A tryptophan on a β-strand, with a valine and an isoleucine just before it, marks this site on the translesion error-prone DNA polymerase V autoproteolytic subunit from Spartinivicinus. The binder is a helical miniprotein of 64 residues. All structures and outcomes described here are computed predictions, and none comes from an experiment.

Target sequence: MQVIQRYTAKQHASQVTVPLLSSHVAAGFPSPADDYVEADLNLHDFAVKHPAATFFVRAKGESMVEVGIQSGDILVVDRALTPQNGDVVIAALDGELTVKQLQLAKNKAWLIPRNPQFKPIEITEHFDCVIWGVVAHSLHSFR

Starting binder: SREAELKRIYRTNVRLNNAYLSRIYELKADGSRDGLKEADETTQLHIAAGSIMLAAQLELKAMQ

Backbone model:
């Protein structure tokens, strides 16, 4: 899966919020009055924890559909996060940014394409291979 | 040449990015207050190396 567009996150977003609506079910006693969430949501503040280290990228291709990322999705990439086993990451491979899943085991690391047509890449090989940032969220547009 | 300089900048910052990331893992595994403070500082260096790496690659790509 390729990165085809890159955007920087603003350090200070608009203060506009939108009500977060949800159903509240407590201990098996649902109440109609609990269907409305008490908090307003600023989507930027929800998705962007480290604004100076966060980028948005547009993904292209189908190699990550098994983890819920589709072509055209906007990915929120946080470069201040420490990559962990199982994270979806942006990797630079041969100078190209690509989306992979990170597998960490013992002293080895692999970049896993989530498409059976592609093989895992061990990071310790000769490639100019680097983990650039962690994908914290994806935004899928249905329109 | 500018191309050779950009390739050198790119490779240097790939190595720095990976070295800083490895150092962050070590410092967080230590878990001491001083280690965690150094992990935060090293994270800023990791971010900077990645930014320089990407900028060099974008300029190289535009020369092709």
């Amino acid at each position: 899966m390729q990165v085809i567009q890159r955007y920087t996150a603003k350090q200070h977003a608009s203060q506009v919020t939108v009500p977060l609506l949800s159903s509240h079910v407590a201990a098996g006693f649902p109440s109609p009055a609990d269907d409305y969430v008490e908090a307003d949501l600023n989507l930027h503040d929800f998705a962007v924890k480290h604004p100076a280290a966060t980028f948005f990228v547009r993904a292209k291709g189908e190699s990550m559909v098994e983890v819920g990322i589709q072509s055209g999705d906007i990915l929120v990439v946080d470069r201040a996060l420490t990559p962990q086993n199982g994270d979806v990451v942006i990797a630079a491979l041969d100078g190209e940014l690509t989306v992979k899943q990170l597998q960490l085991a013992k002293n080895k690391a692999w970049l896993i394409p989530r498409n059976p047509q592609f093989k895992p890449i061990e990071i310790t090989e000769h490639f100019d291979c680097v983990i650039w940032g962690v994908v914290a969220h994806s935004l899928h547009s249905f329109r | 040449s500018r191309e050779a300089e950009l390739k050198r900048i790119y490779r240097t910052n790939v190595r720095l990015n990976n070295a800083y990331l490895s150092r962050i893992y070590e410092l967080k595994a230590d878990g001491s207050r001083d280690g965690l403070k150094e992990a935060d500082e090293t994270t800023q260096l990791h971010i900077a190396a990645g930014s320089i790496m990407l900028a060099a690659q974008l300029e190289l790509k535009a020369m092709q």

On the binder's first helix, Y10, N17, N18 and Y25 hydrogen-bond to the backbone of target G95, I131, C129 and P83, respectively. The second helix rests against target R79 and A80, passes the tryptophan, W132, and reaches target G95 and E96. Each mutant is made from and compared with the parent, meaning the best design so far, which at first is the starting binder.

H46F leaves predicted binding about where it was. The histidine, on the second helix, only grazes target R79 and I131, and the phenylalanine does the same while also brushing W132. Binder V14 gains packing against target V130, but the new ring itself finds little to hold, and the change is not kept.

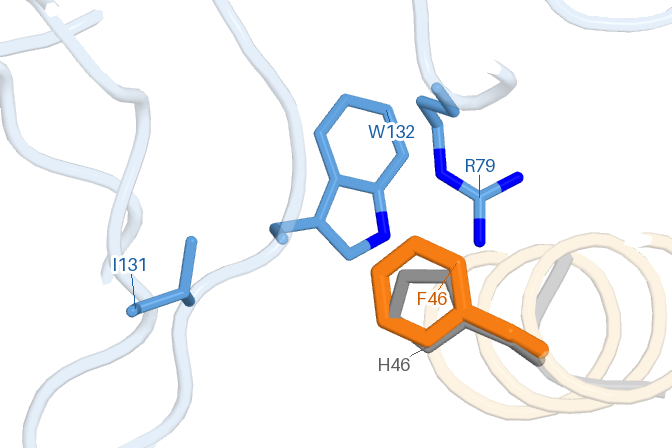
H46F beside target R79, I131 and W132, with the old side chain gray, the new one orange and target residues blue. Only one of the repeated predictions is pictured each time, with dashes for its possible hydrogen bonds; some don't hold up in repeat predictions, and the text doesn't count them.

L21Y+Y25M is predicted to bind far worse. On the parent's first helix, L21 lies against target P83 and I131, while Y25 covers target T82 and P83 and hydrogen-bonds to the P83 backbone. The mutant cannot be placed reliably on the target. Methionine lacks the hydroxyl for that bond, and tyrosine may be too bulky at binder position 21, so either change could be responsible.

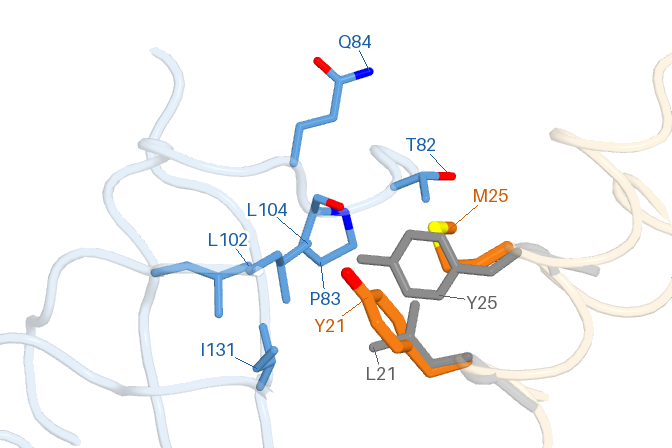
L21Y+Y25M laid onto the parent's pose, near target T82, P83, L104 and I131.

K28Y comes out far behind in the prediction. The lysine, late in the first helix, donates a hydrogen bond to target T82, and with tyrosine no convincing bound arrangement emerges. A rigid ring may be unable to reach this loop threonine as a flexible lysine does.

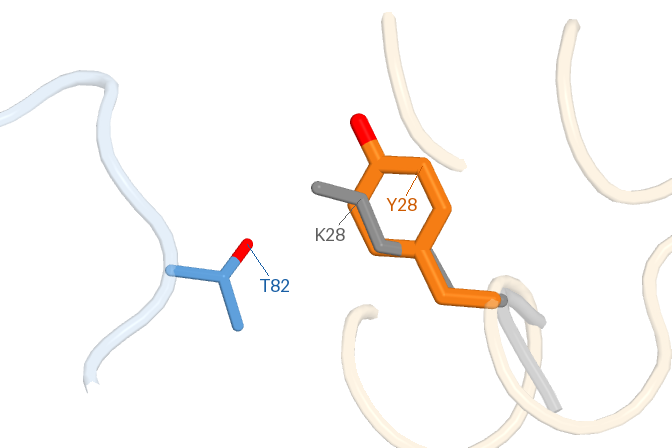
K28Y superimposed on the parent's pose, next to target T82.

V14Y+G50A is predicted to destabilize the complex severely. Binder V14, on the first helix, lightly touches target V130, and binder G50, on the second, sits close to target R79 and W132. Both replacements add volume, and the mutant has no dependable pose. Crowding is a reasonable guess, since a light contact need not mean spare room, but the pair does not show where it would arise.

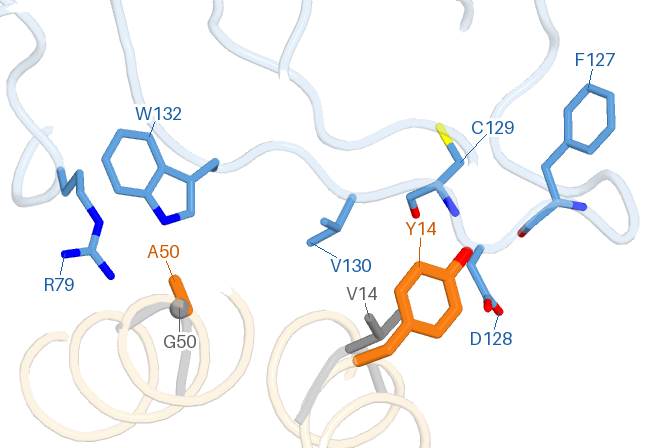
V14Y+G50A laid onto the parent's pose, among target R79, D128, V130 and W132.

With N18H+K61R, predicted binding is much worse. Binder N18 hydrogen-bonds to the backbone of target C129 and leans on V130, while binder K61, late in the second helix, forms a salt bridge with target E96. Where the mutant sits is uncertain. Arginine keeps the charge and histidine can still form hydrogen bonds, which suggests that shape or reach matters at one or both positions.

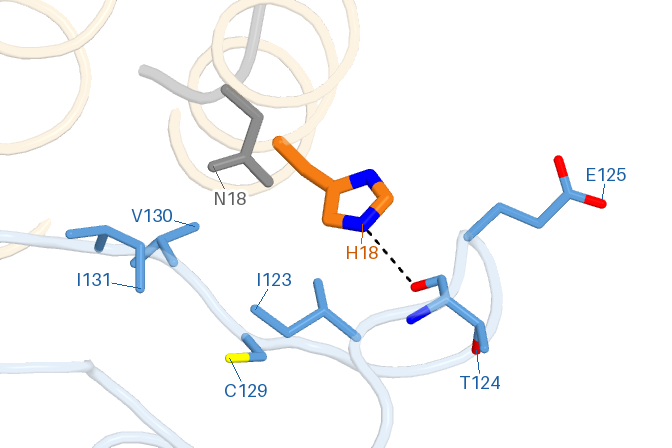
N18H with target C129, V130, I131 and nearby residues.

N18L on its own also falls far behind in the prediction. Leucine is close to asparagine in size but cannot make the side-chain hydrogen bond to the backbone of target C129, and no trustworthy pose is found. The likely lesson is that this position needs a precisely placed polar group, which histidine may also have failed to supply.

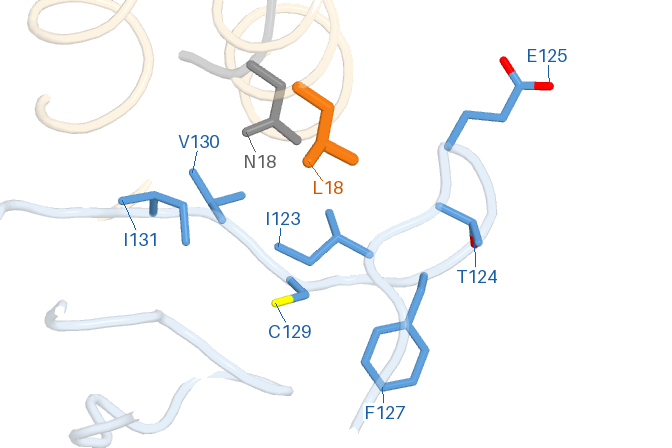
N18L near target I123, F127, C129 and V130.

R11Y makes no appreciable difference to predicted binding. The first-helix arginine just reaches target D128, whereas the tyrosine packs against it. Laying a ring on a charged loop residue apparently earns little, and R11 stays.

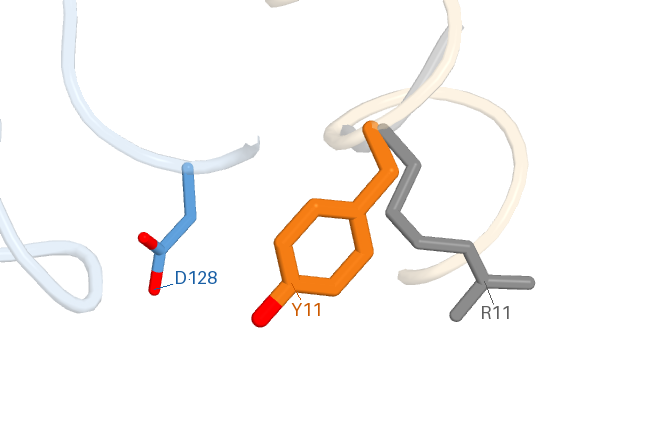
R11Y alongside target D128.

L21A is predicted to bind worse, though the drop is smaller than the earlier ones. The leucine spans target P83 and I131, both nonpolar, and a methyl group is probably too short to cover them. That reading rests on the parent's contacts, because the mutant's placement is unreliable.

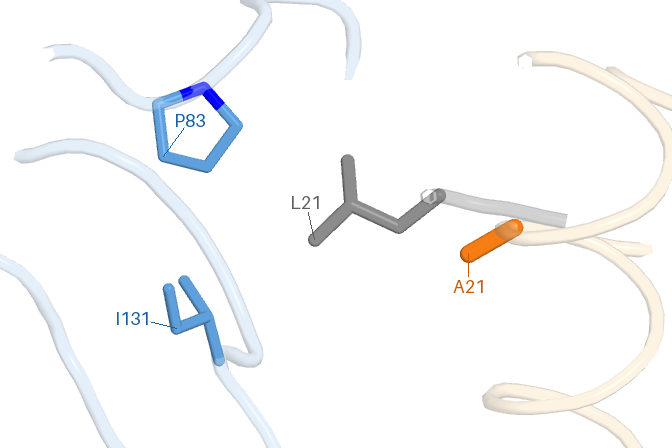
L21A with target P83 and I131.

For Y10D+L58F, the prediction is a greatly destabilized complex. In the parent, Y10 hydrogen-bonds to the backbone of target G95, and L58, on the second helix, rests on target R6. The mutant settles into no clear pose. Aspartate is much shorter than tyrosine and brings negative charge toward an acidic part of the target, while phenylalanine may not fit where leucine did. Their effects cannot be separated.

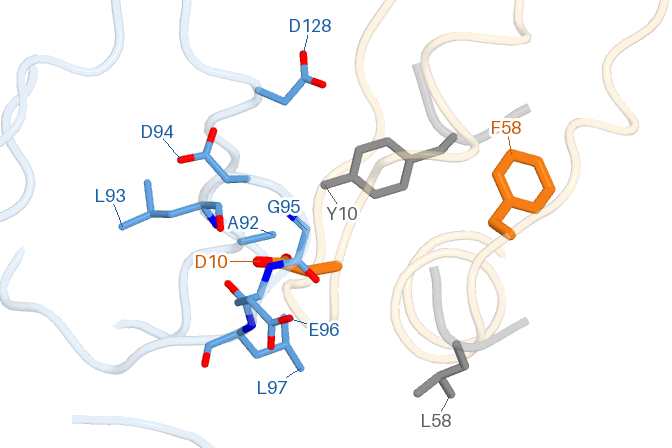
Y10D+L58F overlaid on the parent's pose, near target D94, G95, E96 and D128.

Q57M is predicted to stabilize the complex, and this mutant becomes the parent. The second-helix glutamine lies against target G95 and hydrogen-bonds to its backbone. Methionine gives up that bond, keeps the packing and extends to target L97, a natural partner for a flexible nonpolar chain. Elsewhere, binder V14 gains packing on target V130 as binder N18 loses it, binder Y10 loses its bond to target G95, and binder L54 comes away from target R6. The added hydrophobic contact plausibly outweighs these losses.

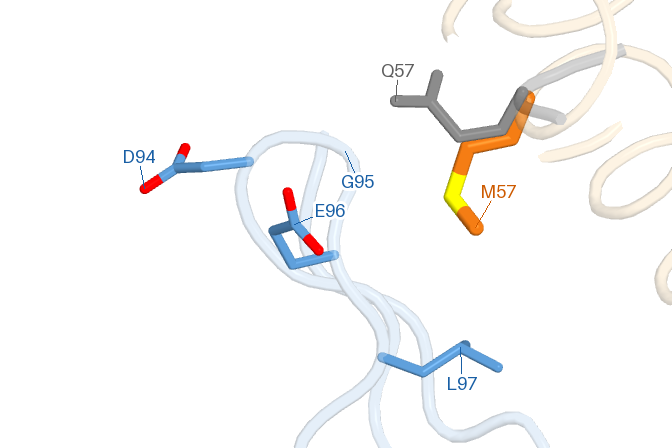
Q57M beside target D94, G95, E96 and L97.

D30E+H46F comes out level with the new parent in the prediction. Neither acidic side chain at position 30 of the first helix keeps a contact with the target, and F46 again only skims target R79, I131 and W132. Binder N18 regains its packing against target V130 without evident benefit, so neither change is carried forward.

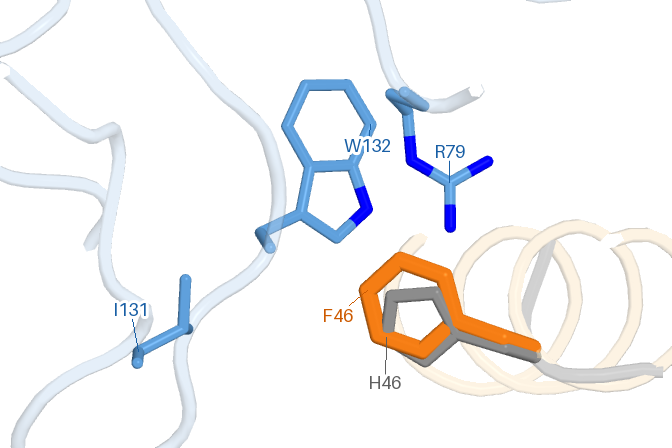
H46F near target R79, I131 and W132.

Y25A+M53L is predicted to bind much worse. In this parent, Y25 packs against target T82, P83 and L104 and bonds to the P83 backbone, whereas alanine retains only a faint touch on T82. On the second helix, M53 packs against target V130, which leucine hardly reaches.

The interface also rearranges. Binder N17 and H46 gain hydrogen bonds to target R79, but binder N18 loses its bond to target C129, and binder L21 and I24 lose their packing on target I131 and T82, respectively. Shortening these side chains seems to unseat the first helix, although neither change is tested alone.

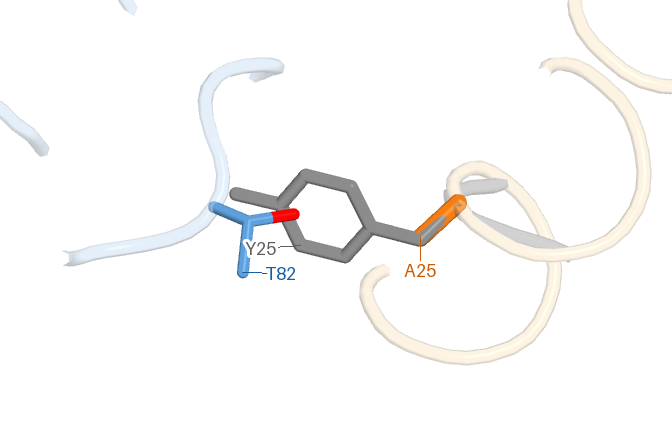
Y25A beside target T82, with the parent laid onto the mutant's pose.

I47E is predicted to destabilize the complex sharply. The second-helix isoleucine nestles against target A53, R79 and A80, and its backbone hydrogen-bonds to R79. Glutamate might look like a partner for that arginine, yet no reliable complex results. This spot appears to call for nonpolar packing against the alanines and the arginine's hydrocarbon stem, where burying a charge would be costly.

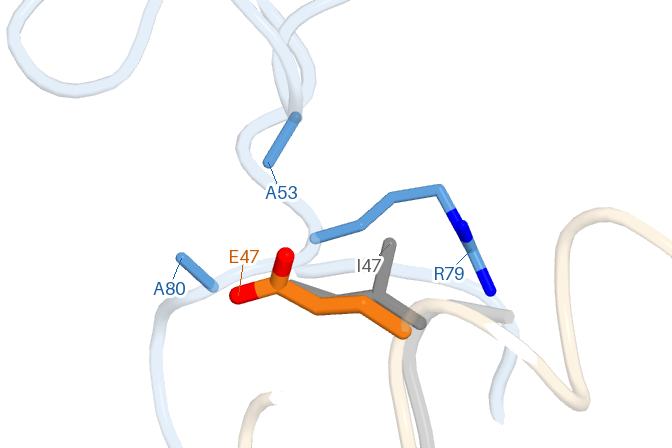
I47E among target A53, R79 and A80.

Y10S+K61N ends up far behind the parent in the prediction. Binder Y10 now only brushes target G95 and D128, but binder K61 still pairs with target E96. The mutant's position is unresolved. A short, neutral asparagine cannot form that salt bridge, which offers one explanation, though removing the tyrosine ring may contribute too.

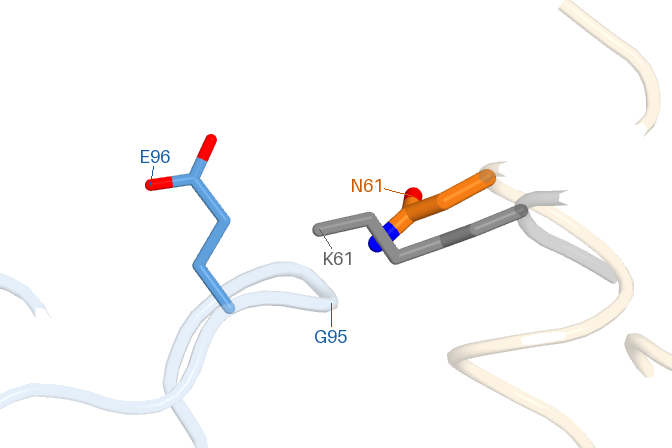
K61N next to target G95 and E96.

Predicted binding is far worse for M57F+K61L. Phenylalanine packs on target W132 in place of the methionine's partners, G95 and L97, while leucine exchanges the salt bridge with target E96 for a glancing contact with R6. Binder L54 gains packing on target R79, but binder N17 and L21 lose their hold on target I131, and binder T43 leaves target A80. Such scattered losses suggest that the whole binder shifts, with either change a possible cause.

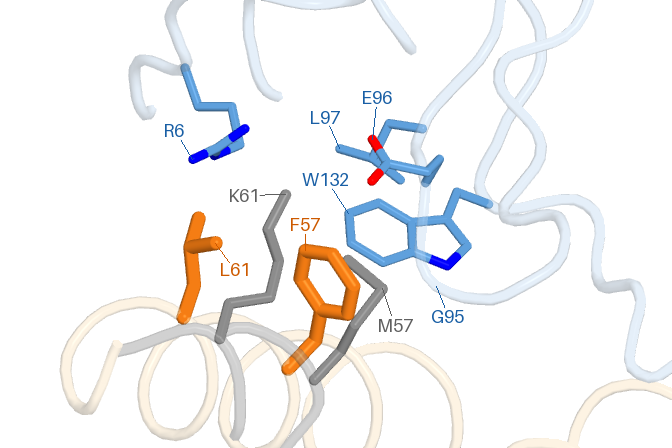
M57F+K61L with target R6, G95, E96, L97 and W132.

L58Q+K61E is predicted to destabilize the complex greatly. Glutamine loses most of the leucine's contact with target R6, and the reversed charge at binder position 61 now pairs with R6 instead of target E96. Packing also disappears between binder L21, I24 and I47 and target I131, T82 and R79, respectively. The new salt bridge evidently does not compensate. Every mutant that replaces K61 fares badly in the prediction, although each carries a second change.

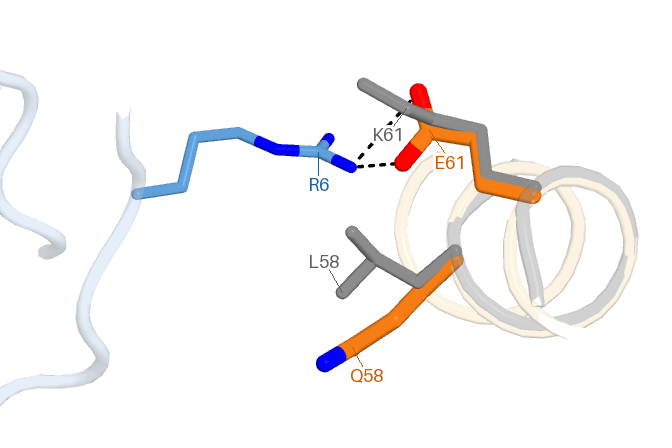
L58Q+K61E near target R6, with the parent superimposed on the mutant's pose.

N17M+H46F comes out far ahead in the prediction, and both changes pass into the new parent. Binder N17 packs on target V130 and hydrogen-bonds to the I131 backbone. Methionine forgoes the bond and lies across both V130 and W132, a nonpolar surface well suited to it, while binder F46 remains at the fringe of target R79, I131 and W132.

Around them, binder Y10 recovers its bond to target G95, and binder N18 and M57 gain packing on target V130 and E96, respectively. Binder L21 loses target I131, and the hydrogen bonds from the binder's G50 backbone to target W132 and from binder S51 to target R79 disappear. Since H46F made little difference earlier, M17 is the likelier source of the gain, but it is not tested alone and the two changes could cooperate.

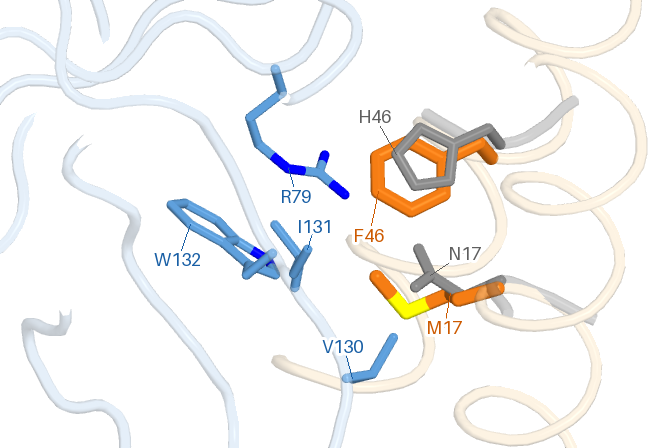
N17M+H46F beside target R79, V130, I131 and W132.

R15I+F46N is predicted to bind about as well as the parent, which is retained. Position 15 of the first helix has no lasting target contact as either arginine or isoleucine, and binder N46 merely grazes target R79. Losing the ring at no evident cost supports the view that position 46 contributes little.

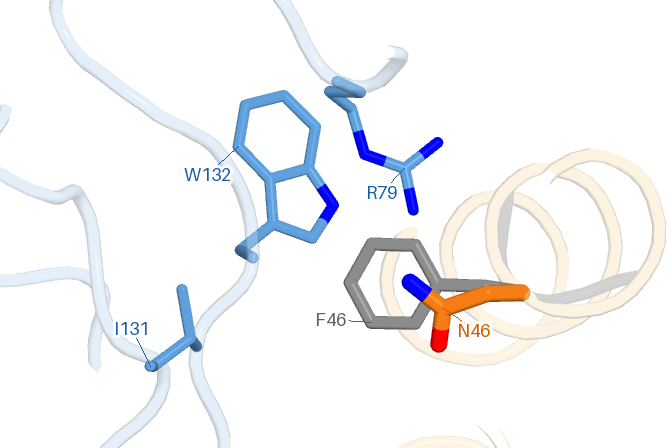
F46N with target R79, I131 and W132.

The best design overall is the starting binder with N17M+H46F+Q57M. It is predicted to bind far better than the start, and its interface is modelled with confidence.

Final binder: SREAELKRIYRTNVRLMNAYLSRIYELKADGSRDGLKEADETTQLFIAAGSIMLAAMLELKAMQ

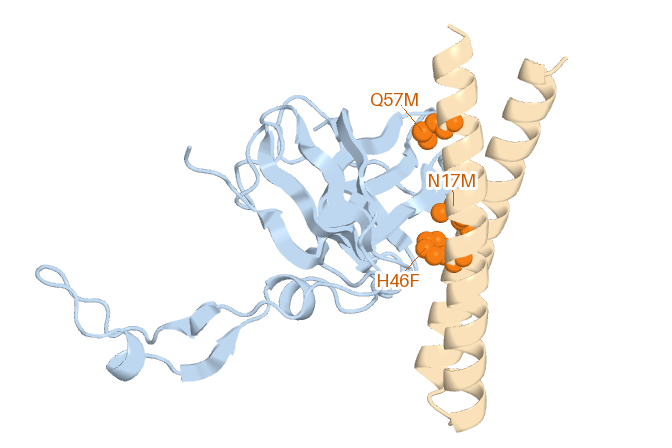
The final complex, with the target pale blue, the binder pale orange and the side chains changed by N17M+H46F+Q57M as orange spheres.

On this target, the predictions favor flexible nonpolar side chains over the strand residues L97, V130 and W132. Binder M17 and M57 fill that role, each replacing an amide that bonded to the target backbone, with support from binder V14, M53 and L54. The loops nearby also seem to want aliphatic packing, with binder L21 on target P83 and binder I47 on target R79 and A80.

Trading polar groups for hydrophobic ones is not favored everywhere. The predictions prefer binder N18 bonded to the target C129 backbone and binder K28 bonded to target T82, both supported by single changes. Paired changes suggest, less directly, keeping binder Y25 against target T82, P83 and L104, and binder K61 opposite target E96. Binder positions 11, 15, 30 and 46 tolerate the replacements tried. In the binder, the predictions argue against a negative charge at 47, a very short side chain at 21, leucine at 18, tyrosine at 28, and added bulk at 14 and 50 together.